The target is DNA-directed RNA polymerase subunit Rpo5 from Staphylothermus marinus.

Target sequence: MSRKKPNILEHELVPKHEVLSVREAAELLRKLKIKPAQLPWISIDDPVVKAIKAKPGDIIRIIRKSPTAGEAIAYRYVVVDTLRPRKKEKV

Starting minibinder sequence: SNDLPDGVSEAEDREAVRMYLNFKMEAAEQLMREAREIRHEDPPLARKLERAVRILLPLIAAERAKQ

Backbone model:
């Protein structure tokens, strides 16, 4: 992001979300020595995930700017969360 | 020396990419299995899962071909 969003301050409250390339994602996982599902999850139905067109299995980088600490970076693994819960029968 | 900036070998980099693409393939296969299991209970969701797999498989194949 070459510049924070324009002079509309409400847009500065939305962190930047980016889909990592395959190589970027692979390098992240190699450095952290983890599997993708060990990252915190985000649903493919999340409005931001839809907006950036992320797919299941992608990794998203979230960049949050802090007035005092610079940038904070977080990563999320895109899942179809309807597969996480087991089917439940109403009794 | 090799062309990598910090001593990561080209083989290690390729293996990391291969492993990540294997994880994505496993996720796609799991989506397909779930679609089969829920088809009778929730056909629209099953179709959603099947569409996701249909999109993912060619993308994974294209990335594997770049290796």
């Amino acid at each position: 992001m070459s510049r924070k969003k324009p002079n509309i301050l409400e847009h500065e409250l939305v962190p930047k979300h980016e889909v990592l390339s395959v190589r970027e994602a692979a390098e992240l996982l190699r450095k952290l020595k983890i599997k993708p599902a060990q990252l915190p999850w985000i649903s493919i139905d999340d409005p931001v995930v839809k907006a950036i067109k992320a797919k299941p299995g992608d990794i998203i980088r979230i960049i949050r700017k802090s007035p005092t600490a610079g940038e904070a970076i977080a990563y999320r693994y895109v899942v179809v969360d309807t597969l996480r819960p087991r089917k439940k029968e109403k009794v | 020396s090799n062309d990598l900036p910090d001593g990561v070998s080209e083989a290690e980099d390729r293996e990391a990419v291969r492993m990540y693409l294997n994880f994505k393939m496993e996720a796609a296969e799991q989506l397909m299995r779930e679609a089969r299991e829920i088809r009778h209970e929730d056909p629209p969701l099953a179709r959603k899962l099947e569409r996701a797999v249909r999109i993912l498989l060619p993308l994974i194949a294209a990335e594997r071909a770049k290796q």

Every structure and every effect on binding described here is predicted by computation rather than measured.

Q: What happens when the binder takes two replacements in its first helix, F23→Y and I38→Y?

A: The variant ranks higher than the start and becomes the incumbent, the design on which further replacements are made. Binder Y23 lies against target K35 and P36, as phenylalanine did, keeping an aromatic face there while adding a hydroxyl. Y38 grazes target T82, whereas isoleucine had no stable partner. Tyrosine may suit these sites by combining a ring with some polarity, but neither replacement can be credited alone.

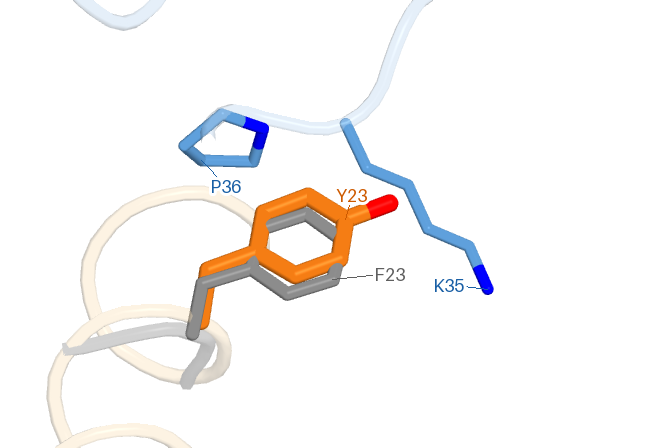
F23→Y beside target K35 and P36, with the old side chain gray, the new one orange and target residues blue. Here and below, any dashes link polar atoms that lie close in one sampled model; only those that persist from model to model count as bonds in the text.

Q: How does D13→M, also in the first helix, compare?

A: It ranks about level, and the incumbent stays. The binder's aspartate forms a salt bridge with target R23, while methionine rests against the same residue. Arginine has a hydrocarbon stem as well as a charged tip, so one kind of contact may compensate for the other.

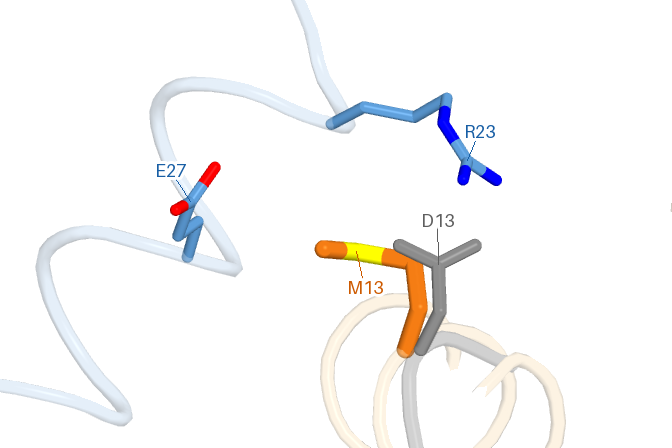
D13→M with target R23 and E27.

Q: And if D13→M comes together with L56→M in the second helix?

A: The modelled interface improves, and both replacements are carried forward. Binder M13 trades the salt bridge for packing against target R23 and E27, and M56 meets target P56, as leucine did. Since D13→M alone changed little, the gain points to L56→M, by itself or in combination. The flexible methionine may fit the proline ring more closely.

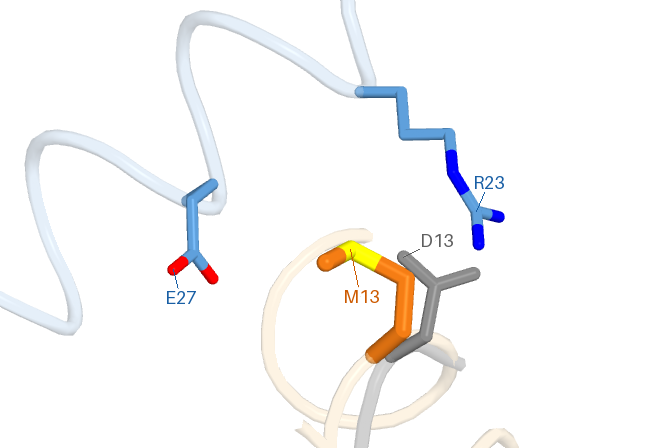
D13→M in the paired variant, with target R23 and E27.

Q: What comes of removing two acidic side chains from the first helix, through E10→T and E34→L?

A: This variant ranks lower and is set aside. Binder T10 lacks the glutamate's salt bridge to target R23, while L34 finds a contact with target T82 that E34 did not make. Binder V8 also leaves target R30. Which replacement causes the decline cannot be told from this pair.

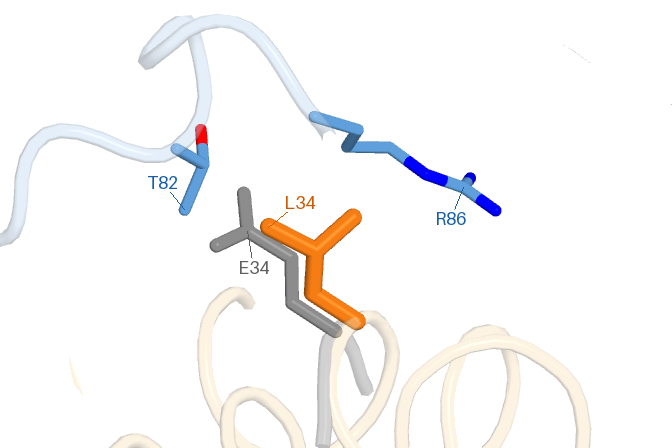
E34→L with target T82 and R86.

Q: Does L45→M in the second helix make a difference?

A: Hardly any, so the incumbent keeps its leucine. Binder L45 sits against target T82, whereas methionine only brushes target D81. That suggests the leucine's contact with this loop contributes little, or is offset by new ones elsewhere, such as a salt bridge from binder E37 to target R86.

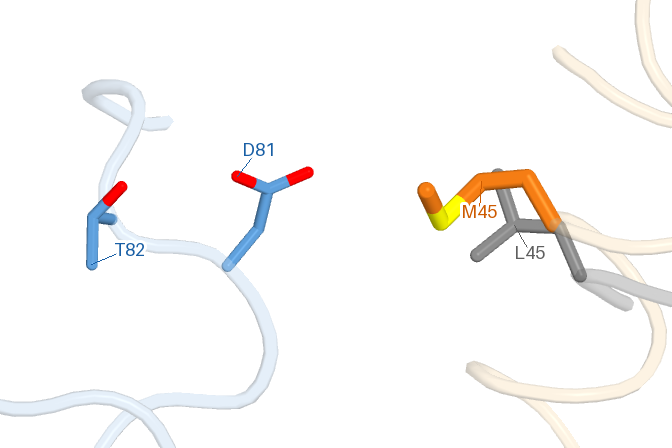
L45→M near target D81 and T82.

Q: Suppose each helix takes a replacement, K24→H in the first and L49→M in the second. What follows?

A: The modelled interface deteriorates, and neither is kept. Binder H24 hydrogen-bonds to the backbone of target G57 but gives up lysine's salt bridge to target D58, as one might expect of a shorter, mostly uncharged side chain. M49 only skims target V80, where leucine was well seated. Either loss could matter.

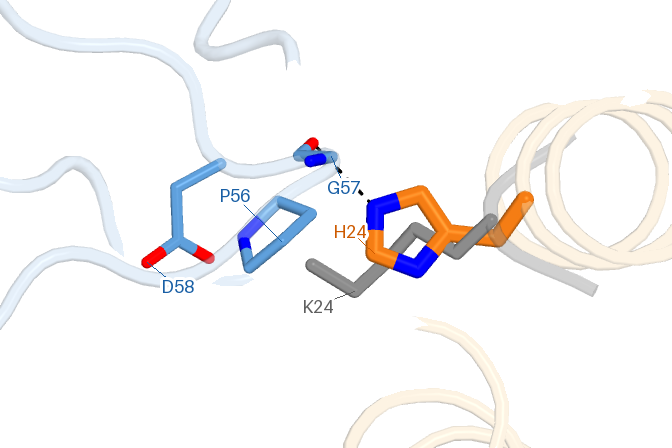
K24→H with target P56, G57 and D58.

Q: What does one extra carbon do, in the first-helix replacement V17→I?

A: The ranking is essentially unchanged, and valine stays. Isoleucine keeps the contacts with target V22 and A26 and also reaches target R23. This patch on the target's helix seems to accept either branched hydrophobic residue without rewarding the added bulk.

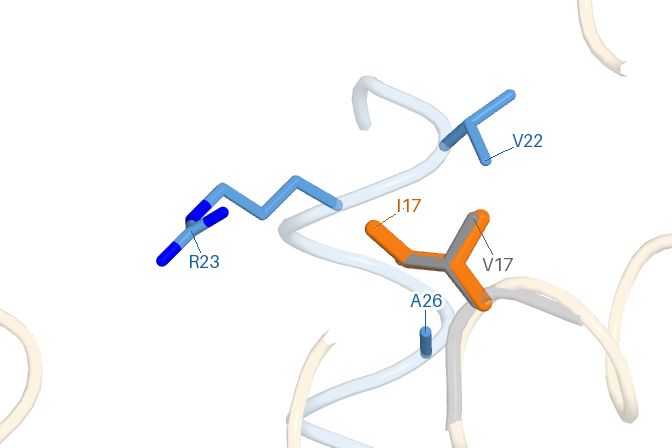
V17→I against target V22, R23 and A26.

Q: How about adding a negative charge to the first helix with Q30→E?

A: The variant ranks alongside the incumbent and is not adopted. Neither glutamine nor glutamate holds a lasting contact with the target from this position, which probably explains why the charge matters so little.

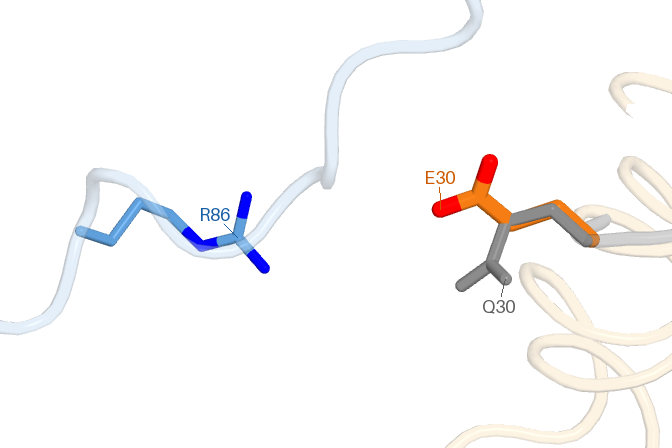
Q30→E, shown with target R86.

Q: Where do Y20→W and L31→I, both in the first helix, leave the design?

A: It ranks lower, so the incumbent stands. Binder W20 covers the same target residues as tyrosine, V22, A25, A26, L29 and P36, and adds I59, but loses the hydrogen bond to the backbone of target G57. I31, which branches closer to the backbone than leucine, no longer engages target P56 and V80. The bulkier ring, the lost leucine packing or both may be responsible.

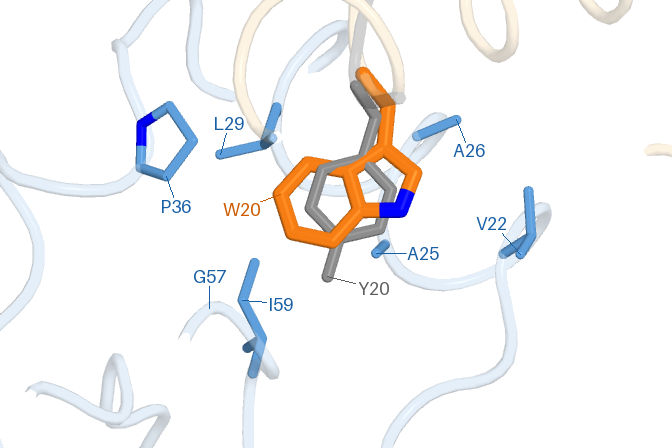
Y20→W among target V22, A25, A26, L29, P36, G57 and I59.

Q: What is the effect of A61→K with E63→D, near the end of the second helix?

A: The modelled interface holds steady, and the pair is left behind. Binder position 61 has no persistent partner as either alanine or lysine. D63 still touches target V22 despite being shorter than glutamate, so little changes locally.

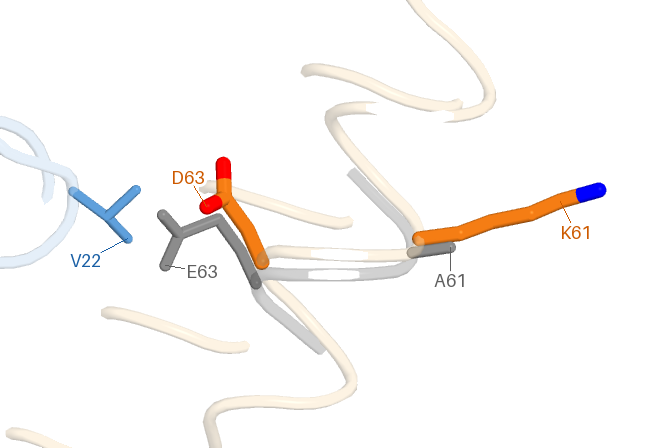
E63→D and A61→K, with target V22.

Q: How does the binder fare with Y20→N in the first helix and K48→T in the second?

A: It ranks far lower, and the variant is dropped. Binder N20 touches target A26 and L29 and hydrogen-bonds to the backbone of target V22, but the ring's packing against target V22, A25 and P36 is gone, as is its bond to G57. T48 loses the salt bridge to target D45 and only grazes target V80. The whole binder also shifts on the target. A small polar residue in a broad hydrophobic site is a plausible cause, though this pair does not isolate it.

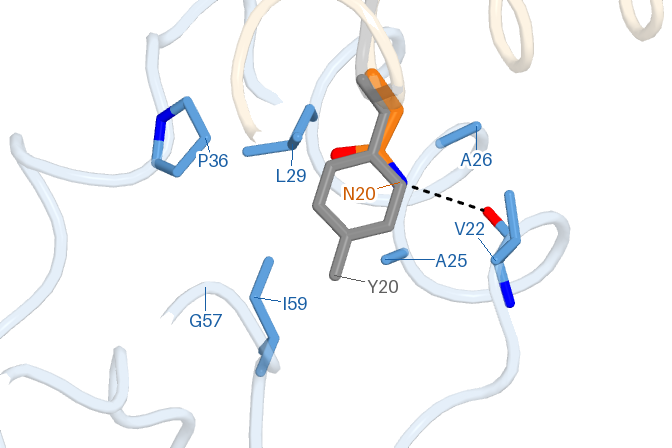
Y20→N among target V22, A25, A26, L29, P36, G57 and I59.

Q: What if two first-helix side chains grow, through A16→Q and Y38→W?

A: The modelled interface deteriorates, and neither is retained. Binder A16 nestles against target A26 and R30, while glutamine keeps only R30. Nearby, binder M13 loses target R23 and E27. W38 settles against target R86, where tyrosine lightly touched target R84 and K87. Glutamine may be too large for the close approach of the helices, but the tryptophan could share the blame.

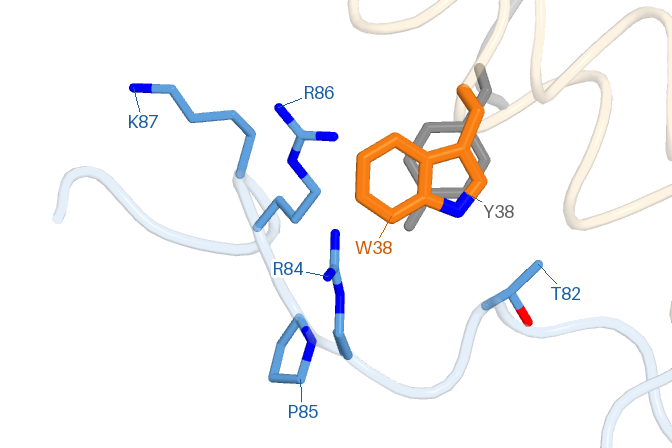
Y38→W with target T82, R84, P85, R86 and K87.

Q: K48→R exchanges one positive residue for another in the second helix. How does it rank?

A: Lower than the incumbent, which keeps lysine. Both side chains form a salt bridge with target D45, so that contact does not explain the result. Elsewhere, binder L21 loses target V22 and binder L31 loses target V80, hinting that accommodating arginine's larger head disturbs other packing.

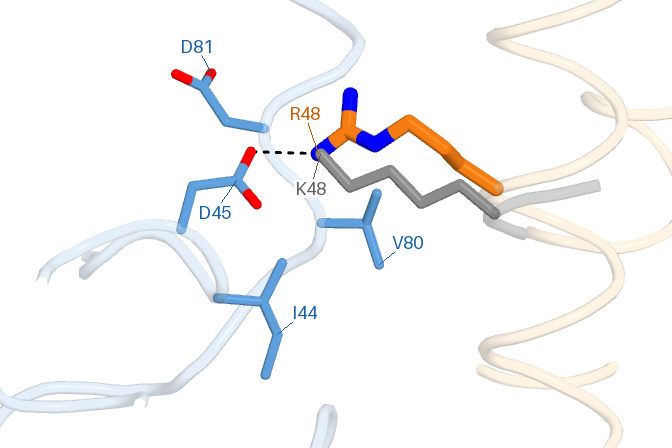
K48→R with target I44, D45, V80 and D81.

Q: What about shortening a side chain in each helix, E10→D in the first and I55→V in the second?

A: There is no appreciable change, and the incumbent remains. Binder V55 still meets target K55, as isoleucine did. D10 loses the salt bridge to target R23, which suggests that this bridge is dispensable and may not explain the earlier decline with E10→T and E34→L.

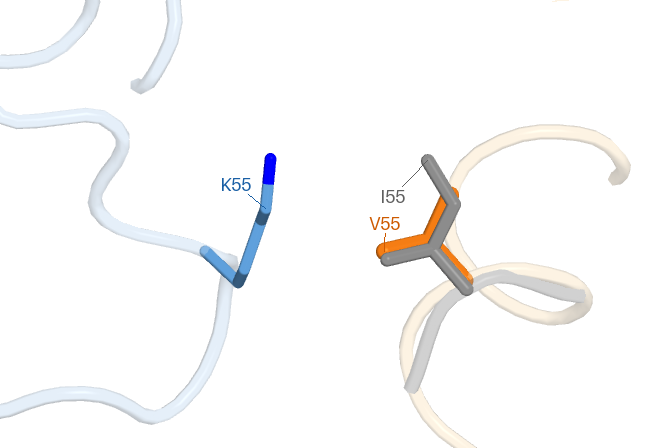
I55→V beside target K55.

Q: What does Y20→M do on its own in the first helix?

A: The variant ranks about the same, so tyrosine stays. Methionine keeps target V22, A25 and A26, while giving up L29, P36 and the hydrogen bond to G57. Binder Y23 picks up target L29. Apparently neither the ring nor its hydrogen bond is essential, provided a suitably shaped hydrophobic side chain covers this patch.

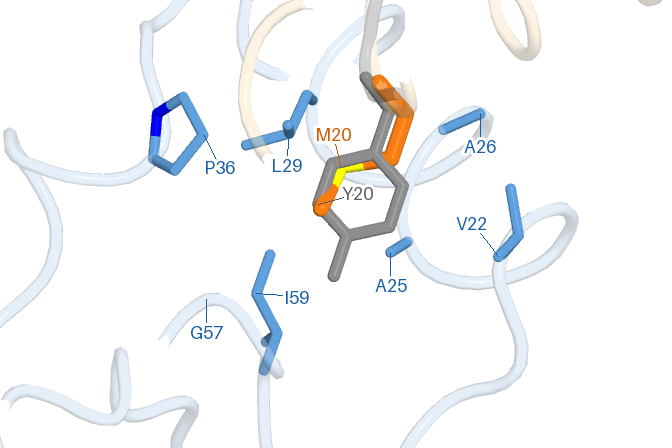
Y20→M among target V22, A25, A26, L29, P36, G57 and I59.

Q: And when a methyl group in the first helix gives way to an aromatic side chain, in A27→Y?

A: The modelled interface improves, making this variant the incumbent. Alanine makes only glancing contact with target Y77. Tyrosine reaches target P56 and V79 and hydrogen-bonds to the backbone of target V80. As the sole replacement it earns the credit, probably because it fills unused space with both nonpolar packing and a polar anchor.

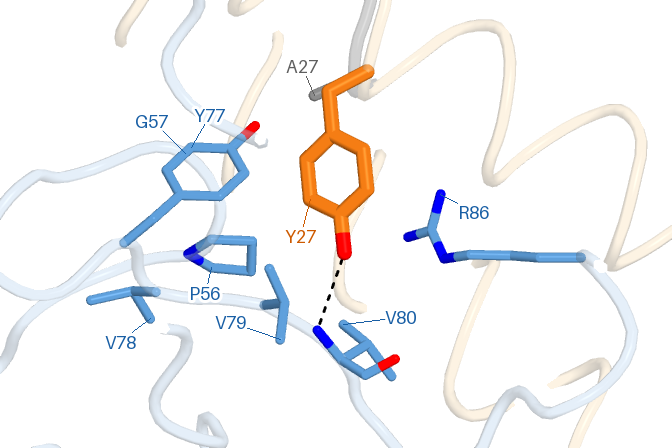
A27→Y with target P56, G57, Y77, V78, V79, V80 and R86.

Q: How does this incumbent respond to K48→S in the second helix?

A: Its ranking scarcely moves, and lysine is retained. Binder K48 lies along target I44 and V80 and pairs with target D45, while serine keeps none of these contacts. The salt bridge therefore looks optional in this design. That makes Y20→N the likelier cause of the large drop seen alongside K48→T, although threonine is not tested alone.

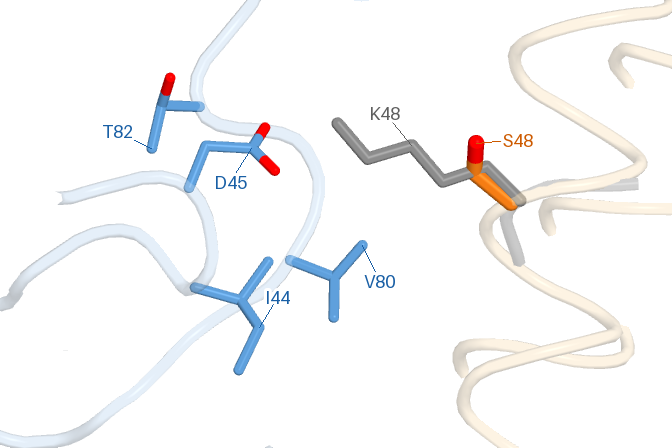
K48→S with target I44, D45, V80 and T82.

The best design overall carries D13→M, F23→Y, A27→Y, I38→Y and L56→M. It ranks far higher than the start, and its interface is predicted with confidence.

Final sequence: SNDLPDGVSEAEMREAVRMYLNYKMEYAEQLMREAREYRHEDPPLARKLERAVRIMLPLIAAERAKQ

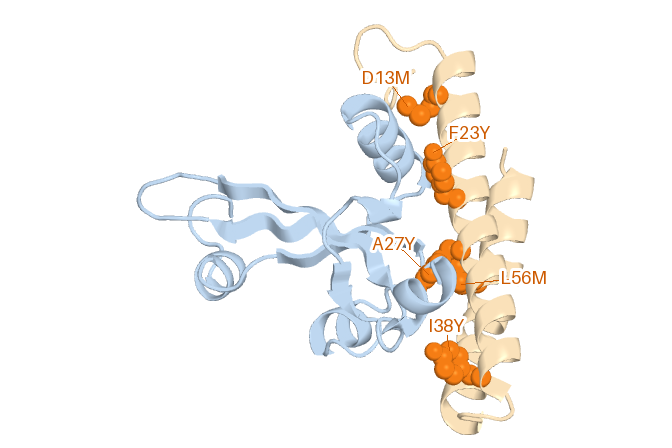
The whole final complex, with the target pale blue, the binder pale orange and side chains that differ from the start as orange spheres.

The predictions favor a binder whose first helix lays hydrophobic side chains along target V22, A25, A26 and L29. On the binder, that means alanine at 16, valine or isoleucine at 17, tyrosine or methionine at 20 and leucine at 21, with an aromatic residue at 23 against target K35 and P36. Around target P56, V79 and V80, they favor tyrosine at binder position 27, the clearest single gain, and methionine at 56, which helps in the company of M13. The best design also retains binder L31 and L49 against target V80, and binder K24 paired with target D58.

The salt bridges from binder positions 10, 13 and 48 appear dispensable, yet the predictions disfavor arginine at 48. With less certainty, because the replacements come in pairs, they also argue against a small polar residue or tryptophan at 20, a larger residue at 16, histidine at 24, and replacements that loosen the leucine packing at 31 and 49.